User: A tyrosine stands among the aliphatic side chains of a helical site on the Sensor of ECF-type sigma factor from Bacteroidota. What does this site want from a 63-residue minibinder?

Target sequence: MRKLILLVGMVMFATATFAQSDTDYLEYSRSVLKAEKKAMVSEALMLNDSLGKIFWPLYNEFNEKLYAIESKNYEVILDYAANYEKMTDEKAEELWKAYHAAELERLKLMGTYFNKFKKALSAGTAVKYMQIENKIDVMIDASVALEIPLVEVKK

Starting binder: LLEEFLERLAAFRAQFVRDTAGKSPDEVRRLAARYLGKIQRAALDYLRNFFLVAQGRPPRPPR

Predicted starting complex, target first:
């Protein structure tokens, strides 16, 4: 009786520890990616100190909001993986709608912050930054998309 | 450069398929989070090396 209770407790603890560790790994990878994107942007823009003092606070604000939107897309991908073997029409539609809504948010955020960068710096610098961001984001998105199988609804 | 990157993605996919066989949806969700992290890191390594080569510099090994 007591040994069975301890075994169940150890299994629950191990499961919780494993789940927390896997969640931390994704967030760690996202934080590494975030830092590396910032370094790439810094190298590509090569702003002087004066312009950098204007750009970087606005960049950090934009990227915090972008990170929050991207978290929604990661949740969609994780839920897709979890349901793939028993996918239904209802779940497939739900996941697509959530992804579509998050992408609309991202495009709106991009337009809002283009105008903010333009007003704070210039149209040319704002466009150049948006091009750098797009080059990085498209590569990451393509790499993920290559690994997502097409949906197959199960009977 | 591109060929090596695609081989890394294929290896991650094969490992993911092996690791998720017979697992519950919650376990698959957790393993997918780890797999996404690996995809992102590989893509970042490739992108970094693409820019280095475009500048005439040697590529660096993956991390």
């Amino acid at each position: 009786m007591r040994k069975l209770i301890l075994l169940v407790g150890m299994v629950m603890f191990a499961t919780a520890t494993f789940a927390q560790s896997d969640t931390d790994y994704l967030e760690y990878s996202r934080s590494v990616l975030k830092a590396e994107k910032k370094a790439m942007v810094s190298e590509a823009l090569m702003l002087n100190d004066s312009l950098g003092k204007i750009f970087w606070p606005l960049y950090n604000e934009f990227n915090e909001k972008l990170y929050a939107i991207e978290s929604k897309n990661y949740e969609v991908i994780l839920d897709y993986a979890a349901n793939y073997e028993k996918m239904t029409d209802e779940k497939a539609e739900e996941l697509w709608k959530a992804y579509h809504a998050a992408e609309l948010e991202r495009l709106k955020l991009m337009g809002t912050y283009f105008n903010k960068f333009k007003k704070a710096l210039s149209a040319g610098t704002a466009v150049k930054y948006m091009q750098i961001e797009n080059k990085i984001d498209v590569m990451i998105d393509a790499s993920v998309a290559l690994e997502i199988p097409l949906v197959e609804v199960k009977k | 450069l591109l060929e090596e990157f695609l081989e890394r993605l294929a290896a991650f996919r094969a490992q993911f398929v092996r690791d998720t066989a017979g697992k519950s949806p919650d376990e698959v969700r957790r393993l997918a989070a780890r797999y996404l992290g690996k995809i992102q890191r590989a893509a970042l390594d490739y992108l970094r090396n693409f820019f280095l080569v475009a500048q005439g510099r040697p590529p660096r090994p993956p991390r």

Advisor: That is the target's Tyr74, part of a hydrophobic stretch bordered by acidic residues, and the binder lays its second helix along it. All structures and binding effects here are inferred by computation, not observed.

User: The first trial swaps binder Leu31, which only grazes target Asp22. What does L31F do?

Advisor: It is predicted to be tolerated, without benefit. Phe31 finds no lasting partner on the target, so the larger ring probably has nothing to contribute. The starting design remains the baseline.

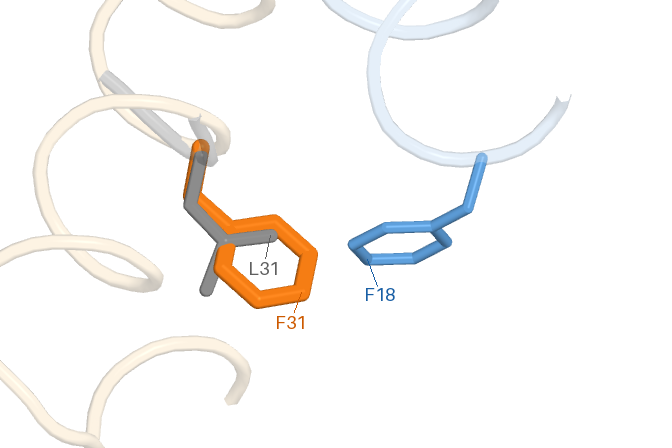
L31F near target Phe18, with the old side chain gray, the new one orange and target residues blue. Dashes in these pictures mark polar contacts in a single prediction; the description keeps to bonds found in a majority of the models.

User: What about L31V/L36I? Binder Leu36 rests against target Ile77, Leu78 and Val144.

Advisor: Predicted binding is about the same, and the baseline stays. Val31 still just brushes target Asp22, while Ile36 meets target Tyr74 and Ile77, apparently trading one set of hydrophobic contacts for another.

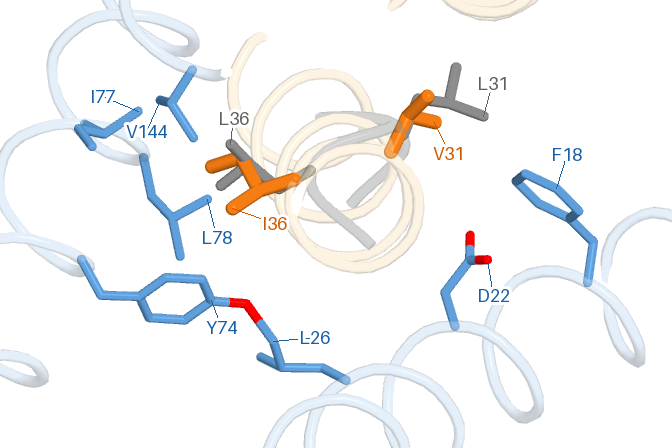
L31V/L36I, with target Asp22, Tyr74, Ile77, Leu78 and Val144.

User: Binder Tyr46 lies on target Met139. How does Y46F fare?

Advisor: It is computed to be neutral and is not kept. Phe46 covers the same methionine, suggesting that this contact does not need the hydroxyl.

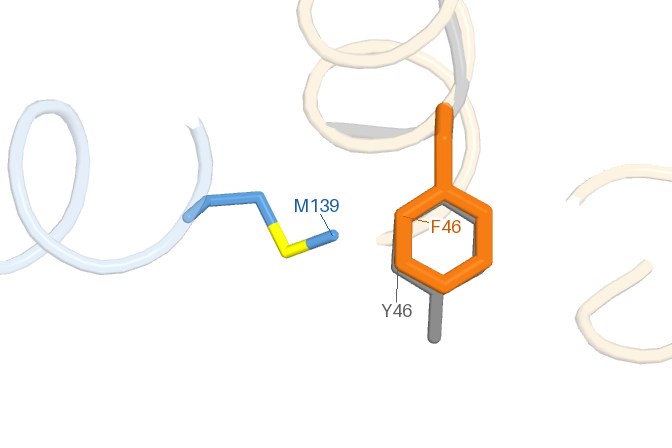
Y46F beside target Met139.

User: Binder Gln40 touches target Tyr74 and hydrogen-bonds to it. What happens with Q40I?

Advisor: Predicted binding is stronger, and Q40I enters the baseline. Ile40 gives up the hydrogen bond but contacts target Ser29, Leu33 and Tyr74, while binder Leu36 gains target Leu26. This largely nonpolar spot probably rewards hydrocarbon packing more than an amide, which is costly to remove from water.

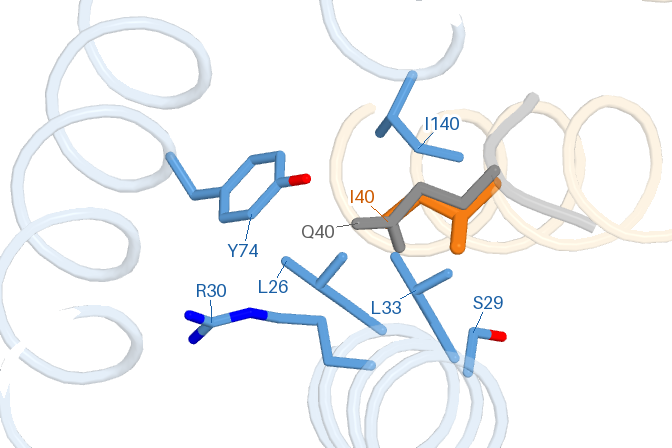
Q40I among target Ser29, Leu33, Tyr74 and Ile140.

User: And R34H? Binder Arg34 forms a salt bridge with target Asp22.

Advisor: Predicted binding hardly moves, so Arg34 stays. His34 leans on target Tyr25 instead, which may offset the missing bridge.

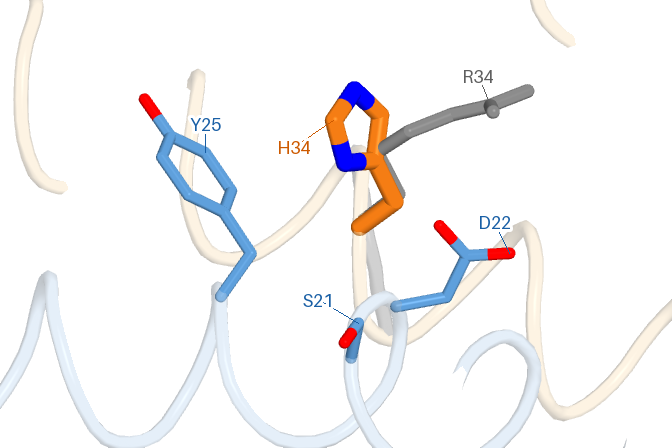
R34H with target Ser21, Asp22 and Tyr25.

User: Binder Leu47 contacts target Met40, Ile136 and Met139. What does L47V do?

Advisor: This swap is computed to be favorable and joins the baseline. Val47 retains target Ile136 and Met139, and binder Phe51 now reaches target Lys135, although binder Arg34 loses its salt bridge. The shorter side chain may let this end of the helix settle more comfortably.

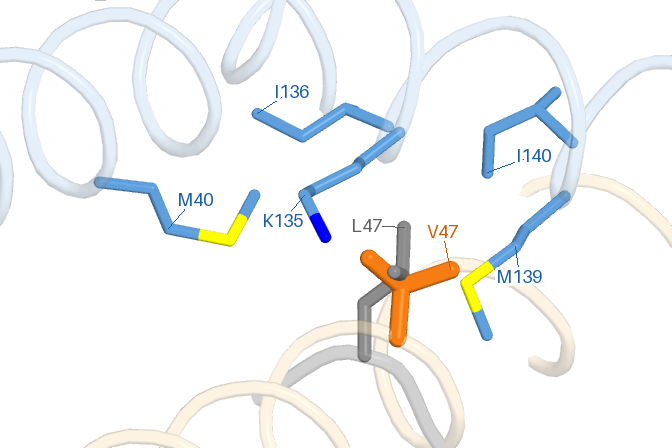
L47V with target Met40, Lys135, Ile136 and Met139.

User: How about I40R/R41K? Binder Ile40 sits against target Ser29, Leu33 and Tyr74, and binder Arg41 against target Ser29 and Val32.

Advisor: The pair is predicted to be severely damaging and is dropped. Arg40 bridges to target Glu70 and hydrogen-bonds to target Tyr74, and Lys41 pairs with target Glu36. However, binder Ala33 and Leu36 lose target Leu26, binder Val28 loses target Ala82, and binder Asp45 approaches the like charge of Glu36. Burying a long, charged arginine plausibly costs more than the bridges repay, though neither swap is tested alone.

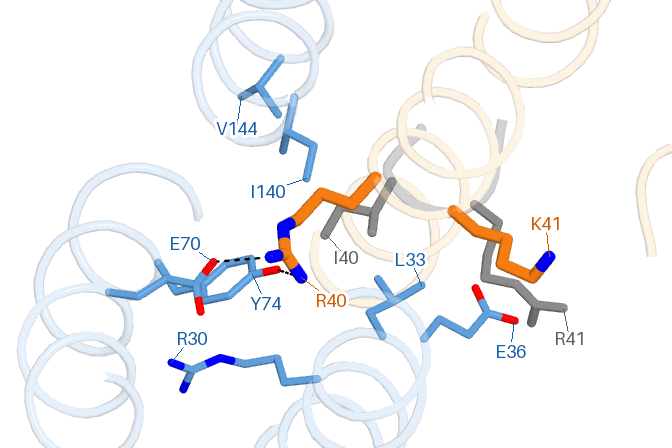
I40R/R41K with target Leu33, Glu36, Glu70 and Tyr74.

User: In the baseline, binder Arg34 now only skims target Tyr25. What comes of R34K?

Advisor: It is computed to be neutral, leaving the baseline alone. Lys34 has only glancing contact with target Asp22 and Tyr25, consistent with an undemanding position at the rim.

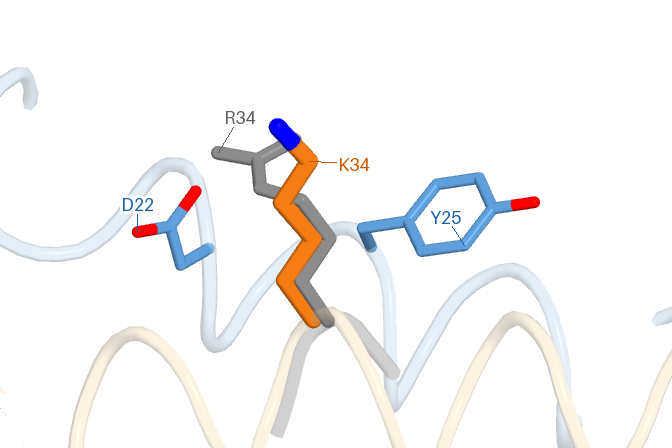
R34K near target Asp22 and Tyr25.

User: What about L36I by itself? Binder Leu36 currently meets target Leu26, Tyr74, Ile77 and Val144.

Advisor: Predicted binding holds level, and Leu36 stays. Ile36 keeps those partners except Val144, and binder Arg34 regains its bridge to target Asp22. Either isomer seems to cover this patch adequately.

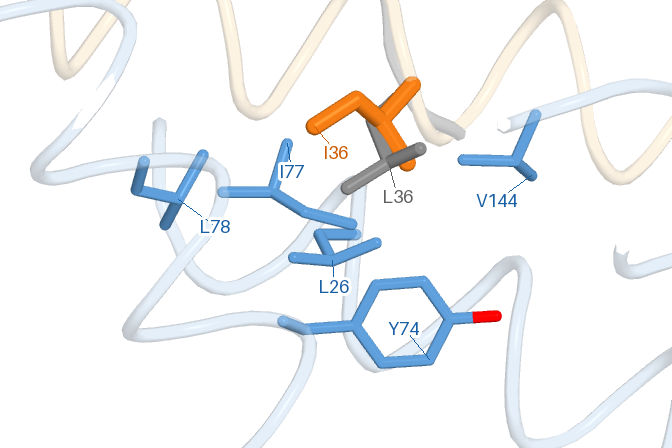
L36I with target Leu26, Tyr74, Ile77 and Val144.

User: Binder Gly37 makes a backbone hydrogen bond to target Ser29, and binder Ala43 touches target Ile140. How does G37S/A43N fare?

Advisor: It is computed to be unfavorable and is set aside. Ser37 contacts target Tyr25 and Asn43 contacts target Ser143. Binder Arg13 exchanges its salt bridge with target Glu147 for a backbone hydrogen bond, and binder Ala33 and Leu36 lose target Leu26 and Val144, respectively. Extra bulk at closely facing positions may displace the helix, but either swap could be responsible.

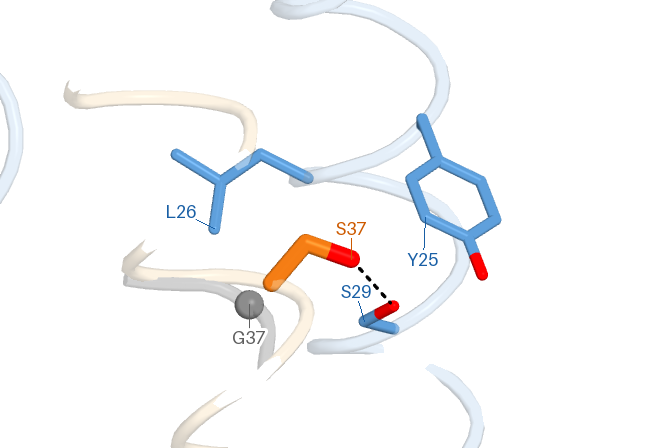
G37S with target Tyr25, Leu26 and Ser29.

User: What does Y46F do on the present baseline, where binder Tyr46 still lies on target Met139?

Advisor: Again it is predicted to be tolerated, and Tyr46 remains. Phe46 preserves the methionine contact, so the two rings appear interchangeable.

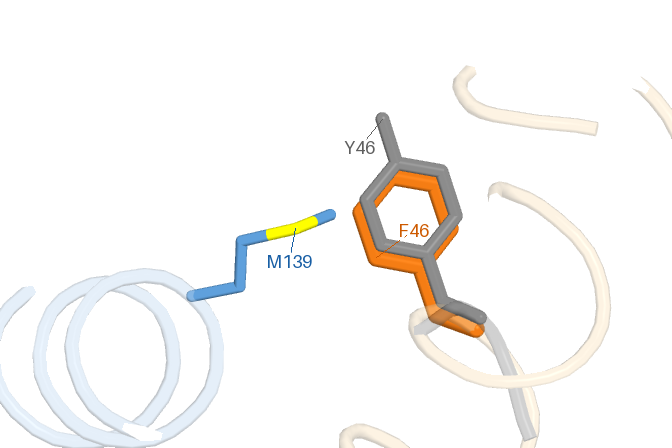
Y46F next to target Met139.

User: Binder Leu44 contacts target Val32, Leu33 and Glu36. What about L44T?

Advisor: It is predicted to be advantageous and is carried forward. Thr44 keeps target Leu33 and Glu36 while letting go of Val32. A smaller side chain bearing both a methyl and a hydroxyl may better suit this boundary between nonpolar and charged surface.

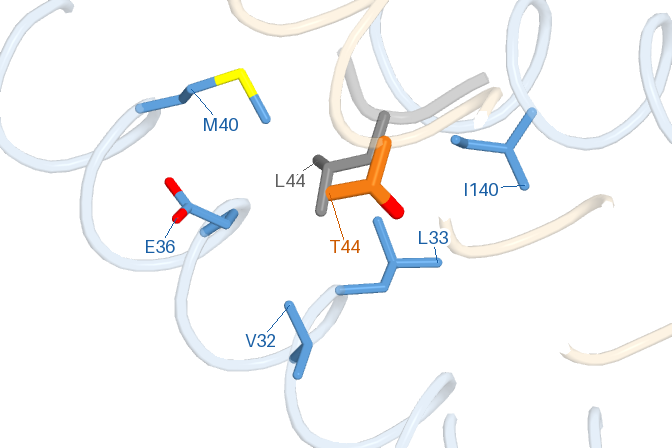
L44T with target Val32, Leu33 and Glu36.

User: Arg60, in the binder's tail, pairs with target Glu36. What happens with R60K?

Advisor: Predicted binding is essentially unchanged, as is the baseline. Lys60 holds no persistent contact, and binder Arg48 slips off target Met40. The tail's bridge may be dispensable because Arg48 also pairs with Glu36.

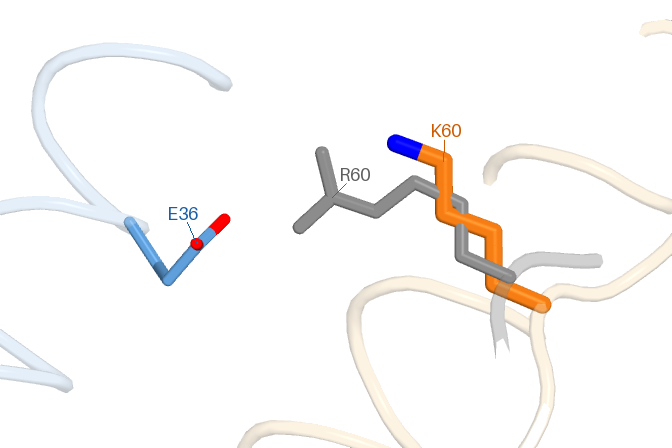
R60K near target Glu36.

User: And R48L? Binder Arg48 bridges to target Glu36 and rests on target Met40.

Advisor: The swap is computed to be neutral and is not adopted. Leu48 keeps the methionine contact without the bridge, while binder Val47 loses its own contact with Met40. Charge seems optional here.

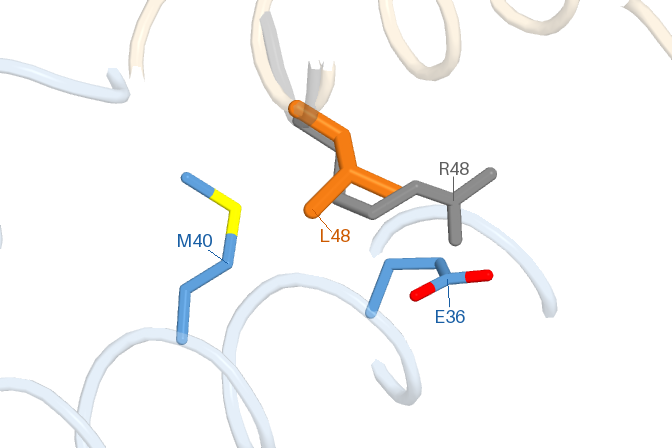
R48L with target Glu36 and Met40.

User: Binder Ala32 scarcely reaches target Leu78 and Ala81. What does A32L do?

Advisor: Predicted binding is weaker, so Ala32 stays. Leu32 presses against target Ile77, Leu78 and Ala81, but binder Val28 loses target Ala82, binder Arg29 loses its bridge to target Asp79, and binder Leu36 loses target Leu26. The leucine probably acts as a wedge, gaining contacts at its neighbors' expense.

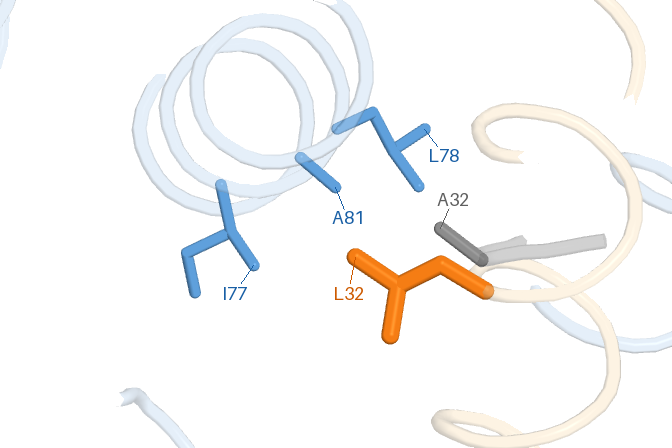
A32L with target Ile77, Leu78 and Ala81.

User: How about K38Q/F50V? Binder Lys38 lies against target Tyr25, and binder Phe50 against target Met139.

Advisor: Together they are computed to be favorable, and both enter the baseline. Gln38 only brushes its tyrosine, and Val50 keeps its methionine. Elsewhere, binder Ile39 gains target Ser143 and binder Arg63 bridges to target Glu36. Trimming these side chains may improve the helix's seating, though the credit cannot be divided.

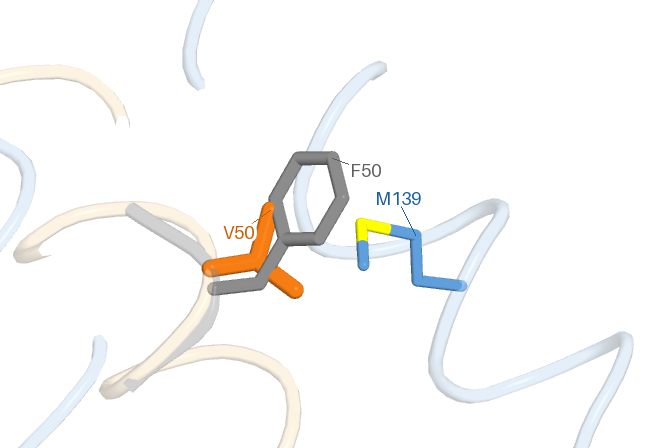
F50V beside target Met139.

User: What about R30E/R48Q? Binder Arg30 grazes target Asp22, while binder Arg48 now bridges to target Glu36 and Glu43 and touches target Met40.

Advisor: The pair is predicted to be tolerated, with no gain, and the baseline stands. Glu30 hydrogen-bonds to target Thr23, and Gln48 retains only the methionine contact, again suggesting that salt bridges from this position are expendable.

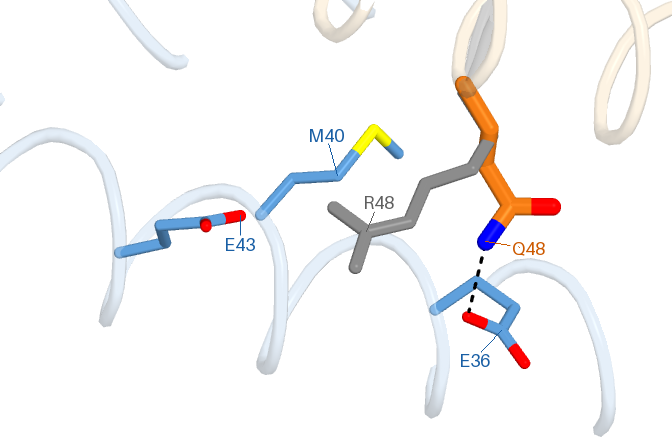
R48Q with target Glu36, Met40 and Glu43.

User: Which design comes out best overall?

Advisor: The one carrying K38Q/Q40I/L44T/L47V/F50V. Its predicted binding is much stronger than the starting design's, and its interface is modelled with confidence.

Final binder: LLEEFLERLAAFRAQFVRDTAGKSPDEVRRLAARYLGQIIRAATDYVRNVFLVAQGRPPRPPR

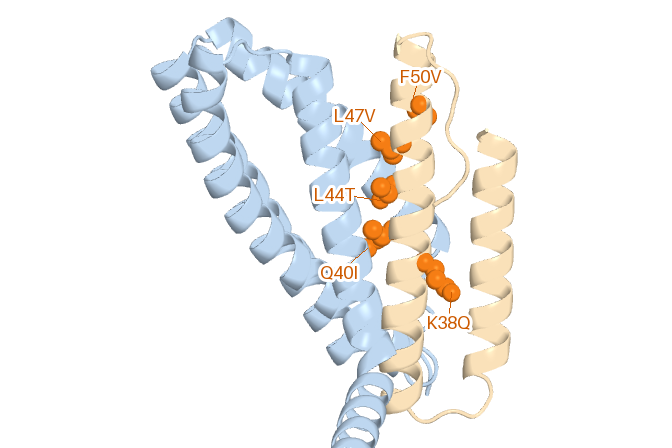
The whole final complex, with the target pale blue, the binder pale orange and side chains that differ from the start as orange spheres.

User: So what does this target want from a binder?

Advisor: The predictions favor a helix with a compact, mostly nonpolar face. At its center, binder Ile40 meets target Leu33 and Tyr74, supported by leucine or isoleucine at binder position 36. Farther along, they favor Thr44 beside target Glu36, Val47 against target Ile136 and Met139, and either tyrosine or phenylalanine at 46. Binder Gln38 and Val50 are supported only as a pair.

Around this core, binder Arg13 pairs with target Glu147, and binder Arg29 with target Glu75 and Asp79, though neither is swapped directly. Binder positions 30, 31, 34, 48 and 60 accept the alternatives tried.

The predictions argue against leucine at binder position 32 and, on the evidence of paired swaps, against Arg40 with Lys41 or Ser37 with Asn43. Each of those makes new local contacts while shedding others, so the favored side chains appear to be those that leave the whole helix well seated.